# Designing an antibody Fv against a bacterial response regulator transcription factor

Target sequence: MRGTSRSWRPPPFPEEALTEKEHRVLDLLAQGMTNKQIGAAVFLAEGTVKNYVSRIMEKLHAHTRTELALRAARRR

Starting Fv, numbered sequentially along each chain: VH: EVQLVESGGGLMRPGGSLKLSCAASGFTFSSDHMSWVRQTPEKRLEWVAYILDDGSLKYYADTEKGRFTISRDNAKNTLYLQLSSLKIEDTAMYYCVRISLDEGPPFYWGQGTSVTVSS VL: DIKMTQSPSSMYASLGERVTFTCKASQDALDLVSWFQQRPGKSPKTLIYRASNLADGVPSRFSGSGSGQDYSLTISSLEYEDMGVYFCLQLSEGSGTFGGGTKLELK

Predicted starting complex, target first:
Amino acid sequence: MRGTSRSWRPPPFPEEALTEKEHRVLDLLAQGMTNKQIGAAVFLAEGTVKNYVSRIMEKLHAHTRTELALRAARRR
Amino acid sequence: EVQLVESGGGLMRPGGSLKLSCAASGFTFSSDHMSWVRQTPEKRLEWVAYILDDGSLKYYADTEKGRFTISRDNAKNTLYLQLSSLKIEDTAMYYCVRISLDEGPPFYWGQGTSVTVSS
Amino acid sequence: DIKMTQSPSSMYASLGERVTFTCKASQDALDLVSWFQQRPGKSPKTLIYRASNLADGVPSRFSGSGSGQDYSLTISSLEYEDMGVYFCLQLSEGSGTFGGGTKLELK
Repeated sequence: MRGTSRSWRPPPFPEEALTEKEHRVLDLLAQGMTNKQIGAAVFLAEGTVKNYVSRIMEKLHAHTRTELALRAARRR
Repeated sequence: EVQLVESGGGLMRPGGSLKLSCAASGFTFSSDHMSWVRQTPEKRLEWVAYILDDGSLKYYADTEKGRFTISRDNAKNTLYLQLSSLKIEDTAMYYCVRISLDEGPPFYWGQGTSVTVSS
Repeated sequence: DIKMTQSPSSMYASLGERVTFTCKASQDALDLVSWFQQRPGKSPKTLIYRASNLADGVPSRFSGSGSGQDYSLTISSLEYEDMGVYFCLQLSEGSGTFGGGTKLELK
């Protein structure tokens, strides 16, 4: 039985794997760091971190920063 | 013109304490993360401490084992490093360093201030 | 953390010669590698940041390249003023790891 497009979704595609920089950003985000703190830790400007978080959310199909943090914490 | 001028170095005995200062000018000090880097007599460069632009987070090299404290006073455009429980191995030229990120200005090194620890 | 291996520890070259310095990181440095020049008795001076960006006021004969674990600094044509020690730095979480330096001396 086929539901609506919103009720059935294929599994996330692994072909958009995170880069090493994206993995570092995600790990620090999962530790509860702010974008400024993440940037200081990996030597990226705060605006660059915002862009990384947005791209990570897109790749992992997360709709909020909180959802992203929970997913990252579970993958530990 | 960017300037970083360190001061407060000197000759100390083991176990002593010393506070280094770095006066900054020619840039918006409160917008940049800062670090202390030291150069040993053998000319090796070692990262010592790192502080965010607003002072909200600090990092230290494992070699200090809690003996040093980095701080900043953005109203005075000054970076500090408090050295405590000094060891002979802490003998070095201490540099104040403005940190480079993926955007913005490159690293900038101060003149250095010399710390000698001997018995 | 990351270990930066910088070789050789010293190097001799003639004026006008092309000179290349290398640094190898023990793991991916993510292009967060900088190069510094230190002349005798002076503080370090930034040449290259973020692997390949030339710092303001640095002559165009200097260039940086590399990715992953392997990074290099090149002087296209050696000048007398280029004598000194060259250091690489790779940034890591809350700190940096310096190479041991390469001393450049005139032949």

All structures and binding effects described here were computed, not measured.

## 1. Light-chain E93F and S95Q

The first candidate changed light-chain E to F at position 93 and S to Q at position 95, and predicted binding was stronger. In CDR-L3, E93 had formed a salt bridge with target R24. F93 instead packed against target R24 and V42 and made a backbone hydrogen bond with target A41, while light-chain L30 also gained contact with that arginine. Position 95 only grazed target F43 in either form.

An aromatic ring can lie along an arginine, which may explain the gain, although the mutations were not separated. This candidate became the reference.

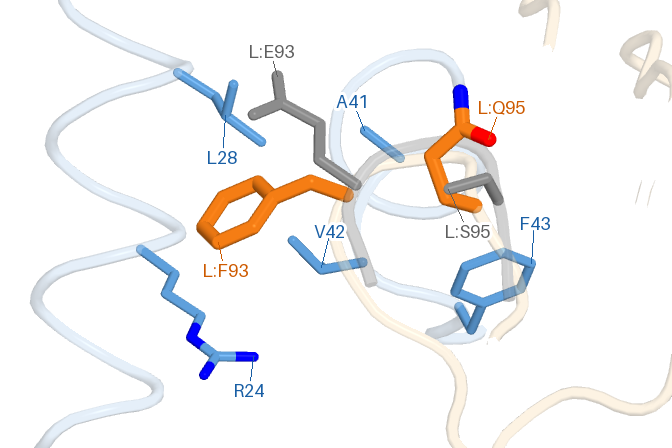
Light-chain E93F and S95Q with target R24, L28, A41, V42 and F43, showing old side chains in gray, new ones in orange and the target in blue. Here and below, any dashes link polar atoms that lie close in one sampled model; only those that persist from model to model count as bonds in the text.

## 2. Light-chain L30N and F93P

With light-chain L to N at position 30 and F to P at position 93, computed binding went down sharply. L30 in CDR-L1 had rested against target E20, K21 and R24, beside the patch covered by light-chain F93. No reliable pose emerged, but stripping two hydrophobic side chains from one helical surface was a plausible cause.

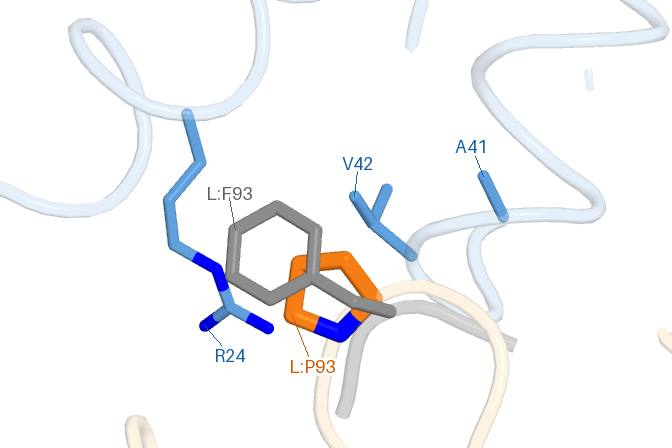
Light-chain F93P with target R24, A41 and V42.

## 3. Heavy-chain L52I

Heavy-chain L to I at position 52 left predicted binding essentially unchanged. This CDR-H2 residue kept its contact with target A40 and exchanged Q37 for K36. Nearby heavy-chain residues picked up packing, while losses included the salt bridge from heavy-chain D53 to target K36. The changes apparently balanced out, and the reference kept leucine.

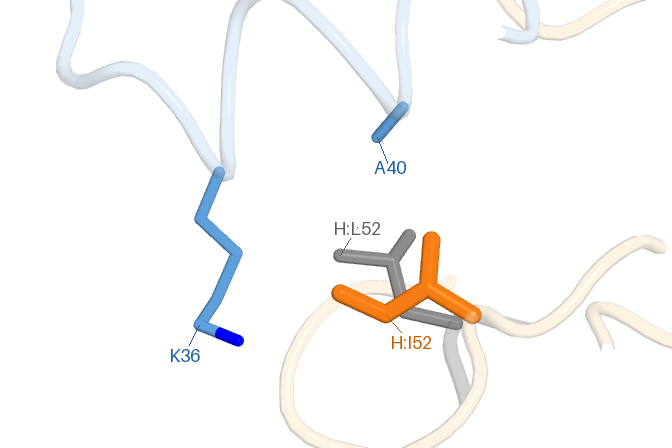
Heavy-chain L52I with target K36 and A40, the old binder overlaid on the new pose.

## 4. Heavy-chain Y59R and light-chain F93L

Combining heavy-chain Y to R at position 59 with light-chain F to L at position 93 was predicted to be highly damaging. Y59 in CDR-H2 had lightly touched target M33 and A41. Arginine put a charge beside these nonpolar residues, and leucine removed the ring lying against target R24 and V42. Either could have hurt, and the pose was too uncertain to say more.

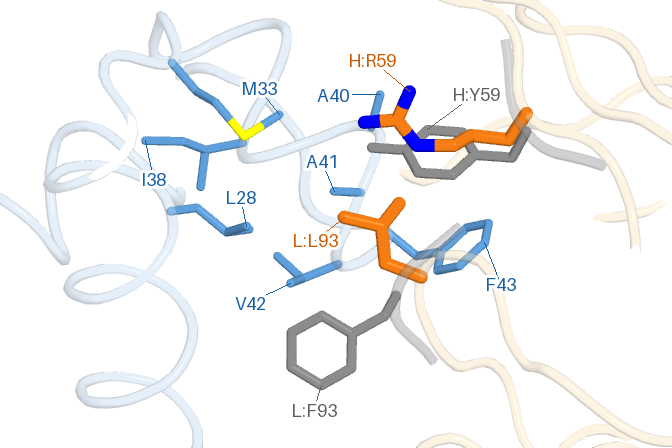
Light-chain F93L and heavy-chain Y59R overlaid on the earlier pose, with target L28, M33, I38, A40, A41, V42 and F43.

## 5. Heavy-chain H33P

Predicted binding was far weaker after heavy-chain H to P at position 33. The CDR-H1 histidine had packed against target A40, and the candidate could not be placed with confidence. Proline lacks a backbone NH and restricts the chain's shape, so it may have distorted the loop as well as removing that contact.

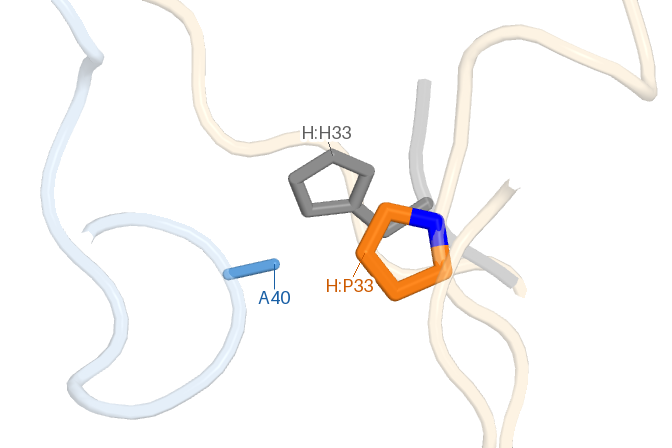
Heavy-chain H33P with target A40.

## 6. Heavy-chain L57I and light-chain G94S

Heavy-chain L to I at position 57, together with light-chain G to S at position 94, was predicted to destabilize the complex severely. L57 in CDR-H2 had leaned on target Q37, and G94 in CDR-L3 had shared a backbone hydrogen bond with target A41. Serine might have crowded that close approach, or isoleucine's branching might have fitted poorly. Without a dependable pose, both remained guesses.

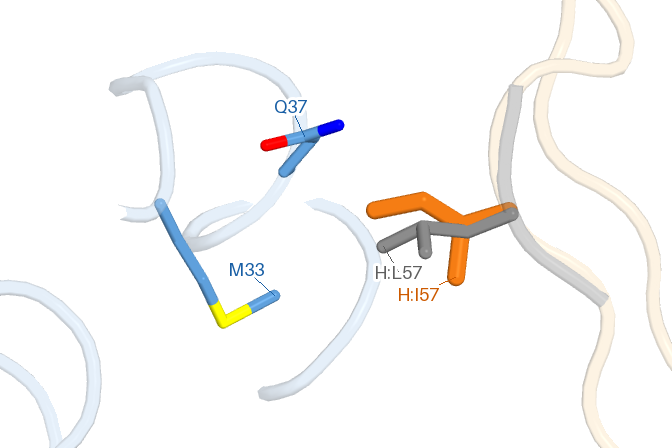
Heavy-chain L57I overlaid on the earlier pose, with target M33 and Q37.

## 7. Heavy-chain D53R and light-chain L32F

This candidate carried heavy-chain D to R at position 53 and light-chain L to F at position 32. Predicted binding was greatly reduced, and no credible pose was found. D53 in CDR-H2 had formed a salt bridge with target K36, so arginine probably introduced repulsion. L32 in CDR-L1 had only brushed target V42 and F43, and a larger ring may not have fitted there.

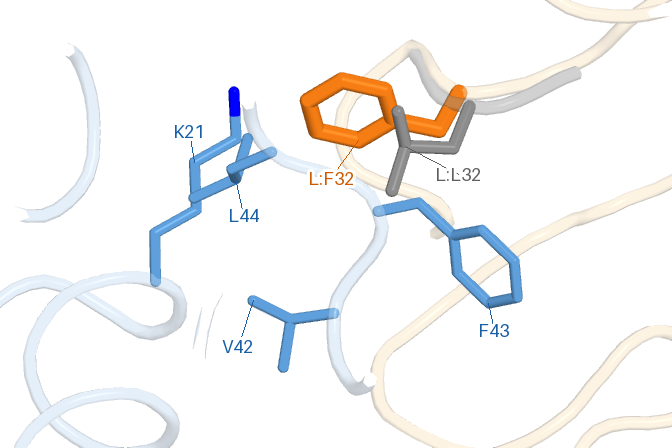
Light-chain L32F overlaid on the earlier pose, with target K21, V42, F43 and L44.

## 8. Light-chain F93P

On its own, light-chain F to P at position 93 made predicted binding weaker. Proline barely reached target R24 and A41, losing the phenylalanine's packing and backbone hydrogen bond. This supported a real role for F93. The drop was smaller than in candidate 2, suggesting that light-chain L30N had added to the damage there.

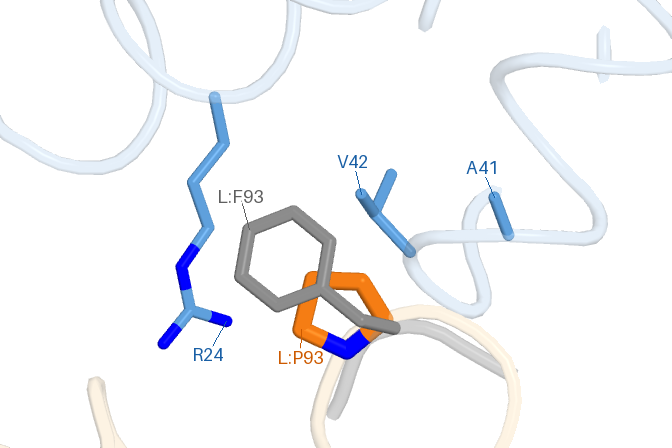
Light-chain F93P with target R24, A41 and V42.

## 9. Heavy-chain S100G and light-chain L32S

Computed binding went down with heavy-chain S to G at position 100 and light-chain L to S at position 32. Heavy-chain position 100, in CDR-H3, stayed marginal to target F43. Light-chain S32 gained a hydrogen bond to the backbone of target V42 and packed against F43, as did heavy-chain F107.

However, light-chain F93 lost target V42, and light-chain D28 came close to the similarly charged target E20. Those costs, or a more flexible glycine-containing loop, may have outweighed the new contacts.

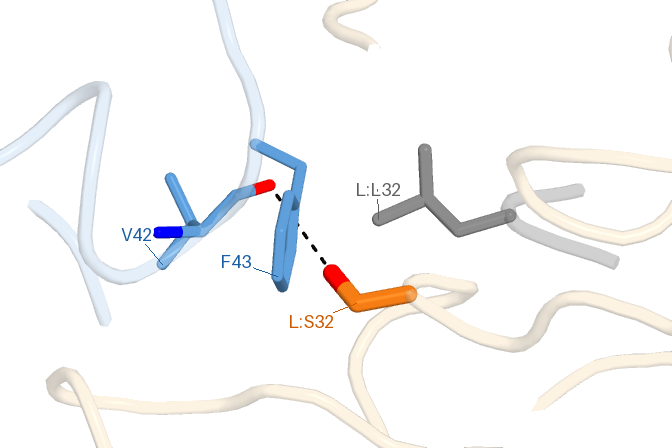
Light-chain L32S with target V42 and F43.

## 10. Heavy-chain L57N

Heavy-chain L to N at position 57 was predicted to be very damaging. The leucine had packed against target Q37, whereas the asparagine candidate had no trustworthy pose. Along with candidate 6, this hinted that leucine's shape and nonpolar surface suited the site, though only asparagine was tested alone.

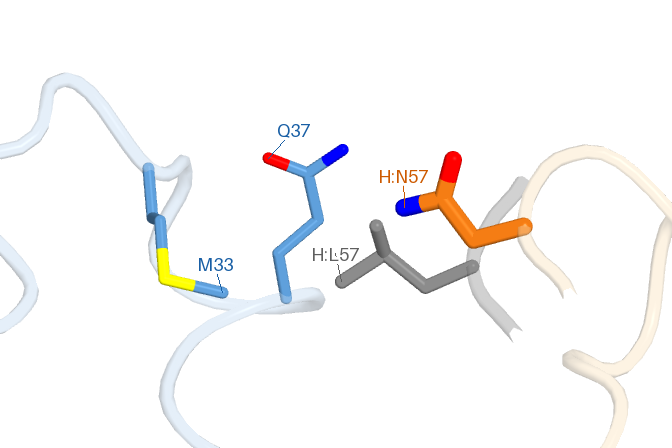
Heavy-chain L57N overlaid on the earlier pose, with target M33 and Q37.

## 11. Heavy-chain G55S

Heavy-chain G to S at position 55 improved predicted binding. Neither residue made steady contact with the target, but heavy-chain D53 gained packing against target K36, and heavy-chain L57 against target M33. Serine may have steadied CDR-H2 and positioned these neighbours better. The mutation was carried into the reference.

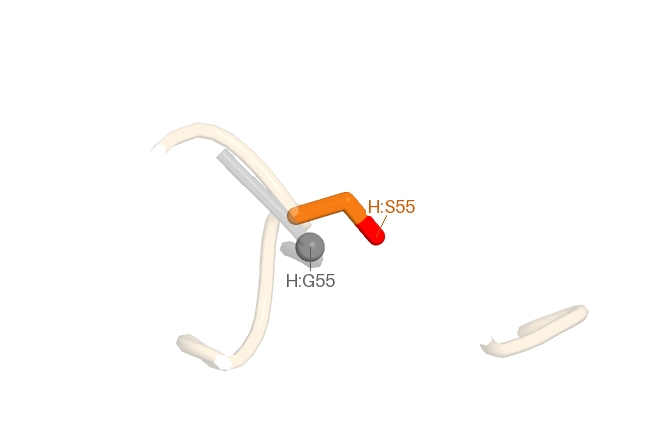
Heavy-chain G55S, with no target residue near enough to be drawn.

## 12. Heavy-chain D102W

After heavy-chain D to W at position 102, computed binding fell steeply. The CDR-H3 aspartate had hydrogen-bonded to target T48 and the backbones of F43 and A45, and had packed against L44 and T48. Tryptophan merely grazed target A45, and heavy-chain E103 lost its packing there. Light-chain D28 also approached target E20. The bulky ring probably could not fit this polar site.

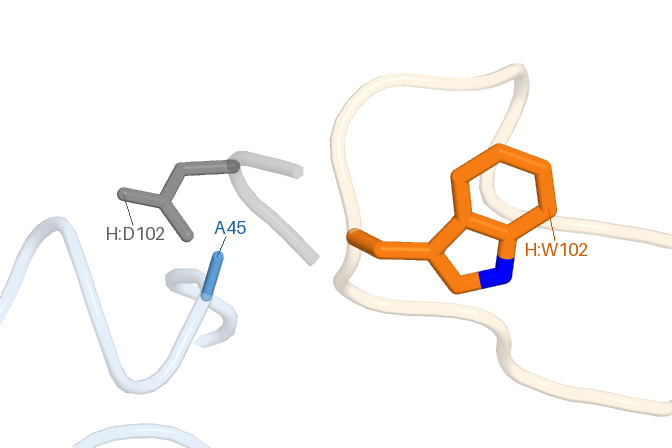
Heavy-chain D102W with target A45, the old binder overlaid on the new pose.

## 13. Heavy-chain Y50F and I99V

Two heavy-chain mutations, Y to F at position 50 and I to V at position 99, made predicted binding much weaker. F50 in CDR-H2 still packed against target A40 and F43, but lacked the hydroxyl that had bonded to the A40 backbone. V99 in CDR-H3 still touched target F43, while heavy-chain D102 lost contacts with target F43, L44 and A45. The missing hydroxyl was a likely contributor, but the smaller valine could also have mattered.

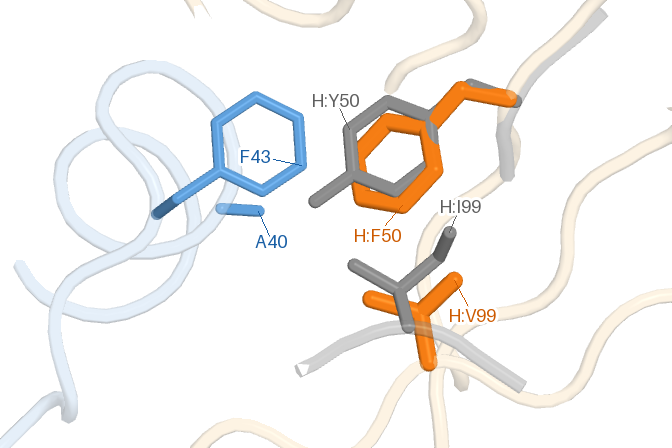
Heavy-chain Y50F and I99V with target A40 and F43.

## 14. Heavy-chain P105A

Heavy-chain P to A at position 105 was predicted to stabilize the complex. The CDR-H3 proline had no steady target contact, and alanine only skimmed target F43. Heavy-chain D102 actually lost its backbone bond with target F43, its bond to A45 and its packing against L44.

The contacts did not explain the gain, though removing proline may have relaxed the loop. Those D102 interactions thus seemed dispensable, so their loss alone probably did not account for candidates 12 and 13. This became the reference.

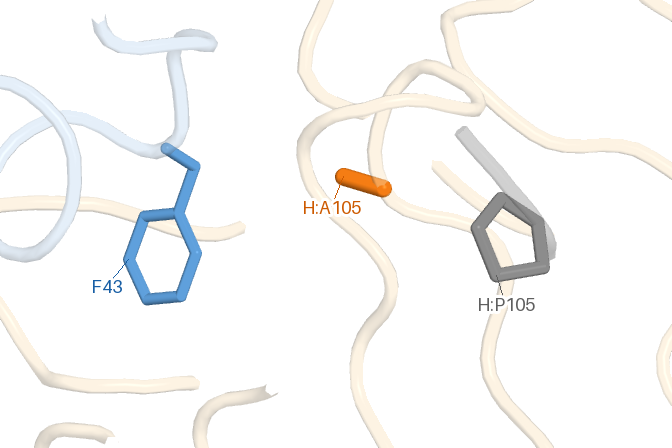
Heavy-chain P105A with target F43, the old binder overlaid on the new pose.

## 15. Heavy-chain Y59I and light-chain Q95I

Pairing heavy-chain Y to I at position 59 with light-chain Q to I at position 95 strongly reduced predicted binding. I59 lost the tyrosine's faint contacts with target M33 and A41, while light-chain I95 remained peripheral to target F43. Heavy-chain S56 lost its hydrogen bond to target Q37, and heavy-chain L57 lost target M33. Tyrosine may have supported CDR-H2, consistent with candidate 4, but neither candidate isolated it.

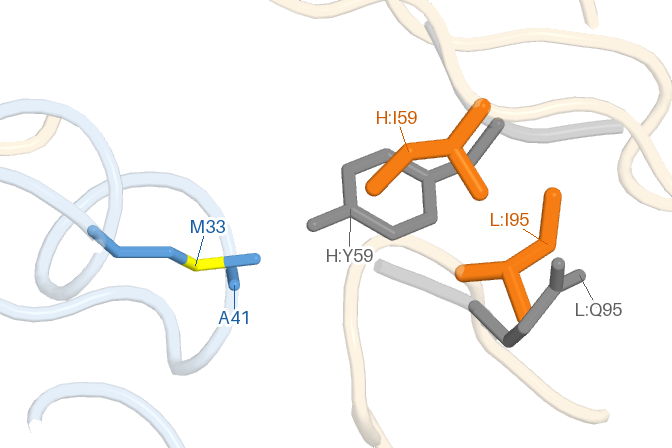
Heavy-chain Y59I and light-chain Q95I with target M33 and A41.

## What the predictions favored

Candidate 14 was the best overall, combining light-chain E93F and S95Q with heavy-chain G55S and P105A. Its predicted binding was far stronger than that of the starting Fv, with moderate confidence in the interface.

Its sequence: VH: EVQLVESGGGLMRPGGSLKLSCAASGFTFSSDHMSWVRQTPEKRLEWVAYILDDSSLKYYADTEKGRFTISRDNAKNTLYLQLSSLKIEDTAMYYCVRISLDEGAPFYWGQGTSVTVSS VL: DIKMTQSPSSMYASLGERVTFTCKASQDALDLVSWFQQRPGKSPKTLIYRASNLADGVPSRFSGSGSGQDYSLTISSLEYEDMGVYFCLQLSFGQGTFGGGTKLELK

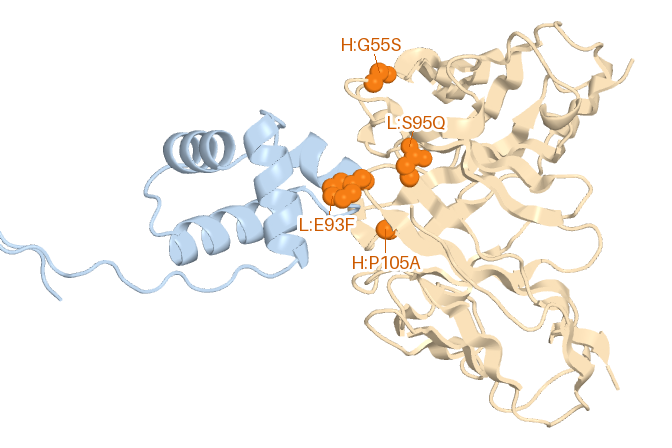
The whole final complex, with the target in pale blue, the binder in pale orange and side chains that differ from the start as orange spheres.

The predictions favored a hydrophobic enclosure for target F43, built from heavy-chain W47, Y50, I99 and L101 and light-chain L91. Target A40 and A41 offered backbone hydrogen bonds to the heavy-chain Y50 hydroxyl and the light-chain F93 and G94 backbone, with heavy-chain H33 and L52 packing against target A40.

On one flank, target R24, L28 and V42 suited an aromatic residue at light-chain 93, supported by light-chain L30. On the other, target K36 paired with acidic heavy-chain D53 and D54, while target M33 and Q37 suited leucine at heavy-chain 57. Small side chains at heavy-chain 55 and 105 helped despite making little or no contact.

The predictions disfavored proline at heavy-chain 33 or light-chain 93, asparagine at heavy-chain 57 and tryptophan at heavy-chain 102. More tentatively, since the evidence came from paired mutations, they argued against a positive charge facing target K36 and against replacing heavy-chain Y50, heavy-chain Y59 or light-chain G94.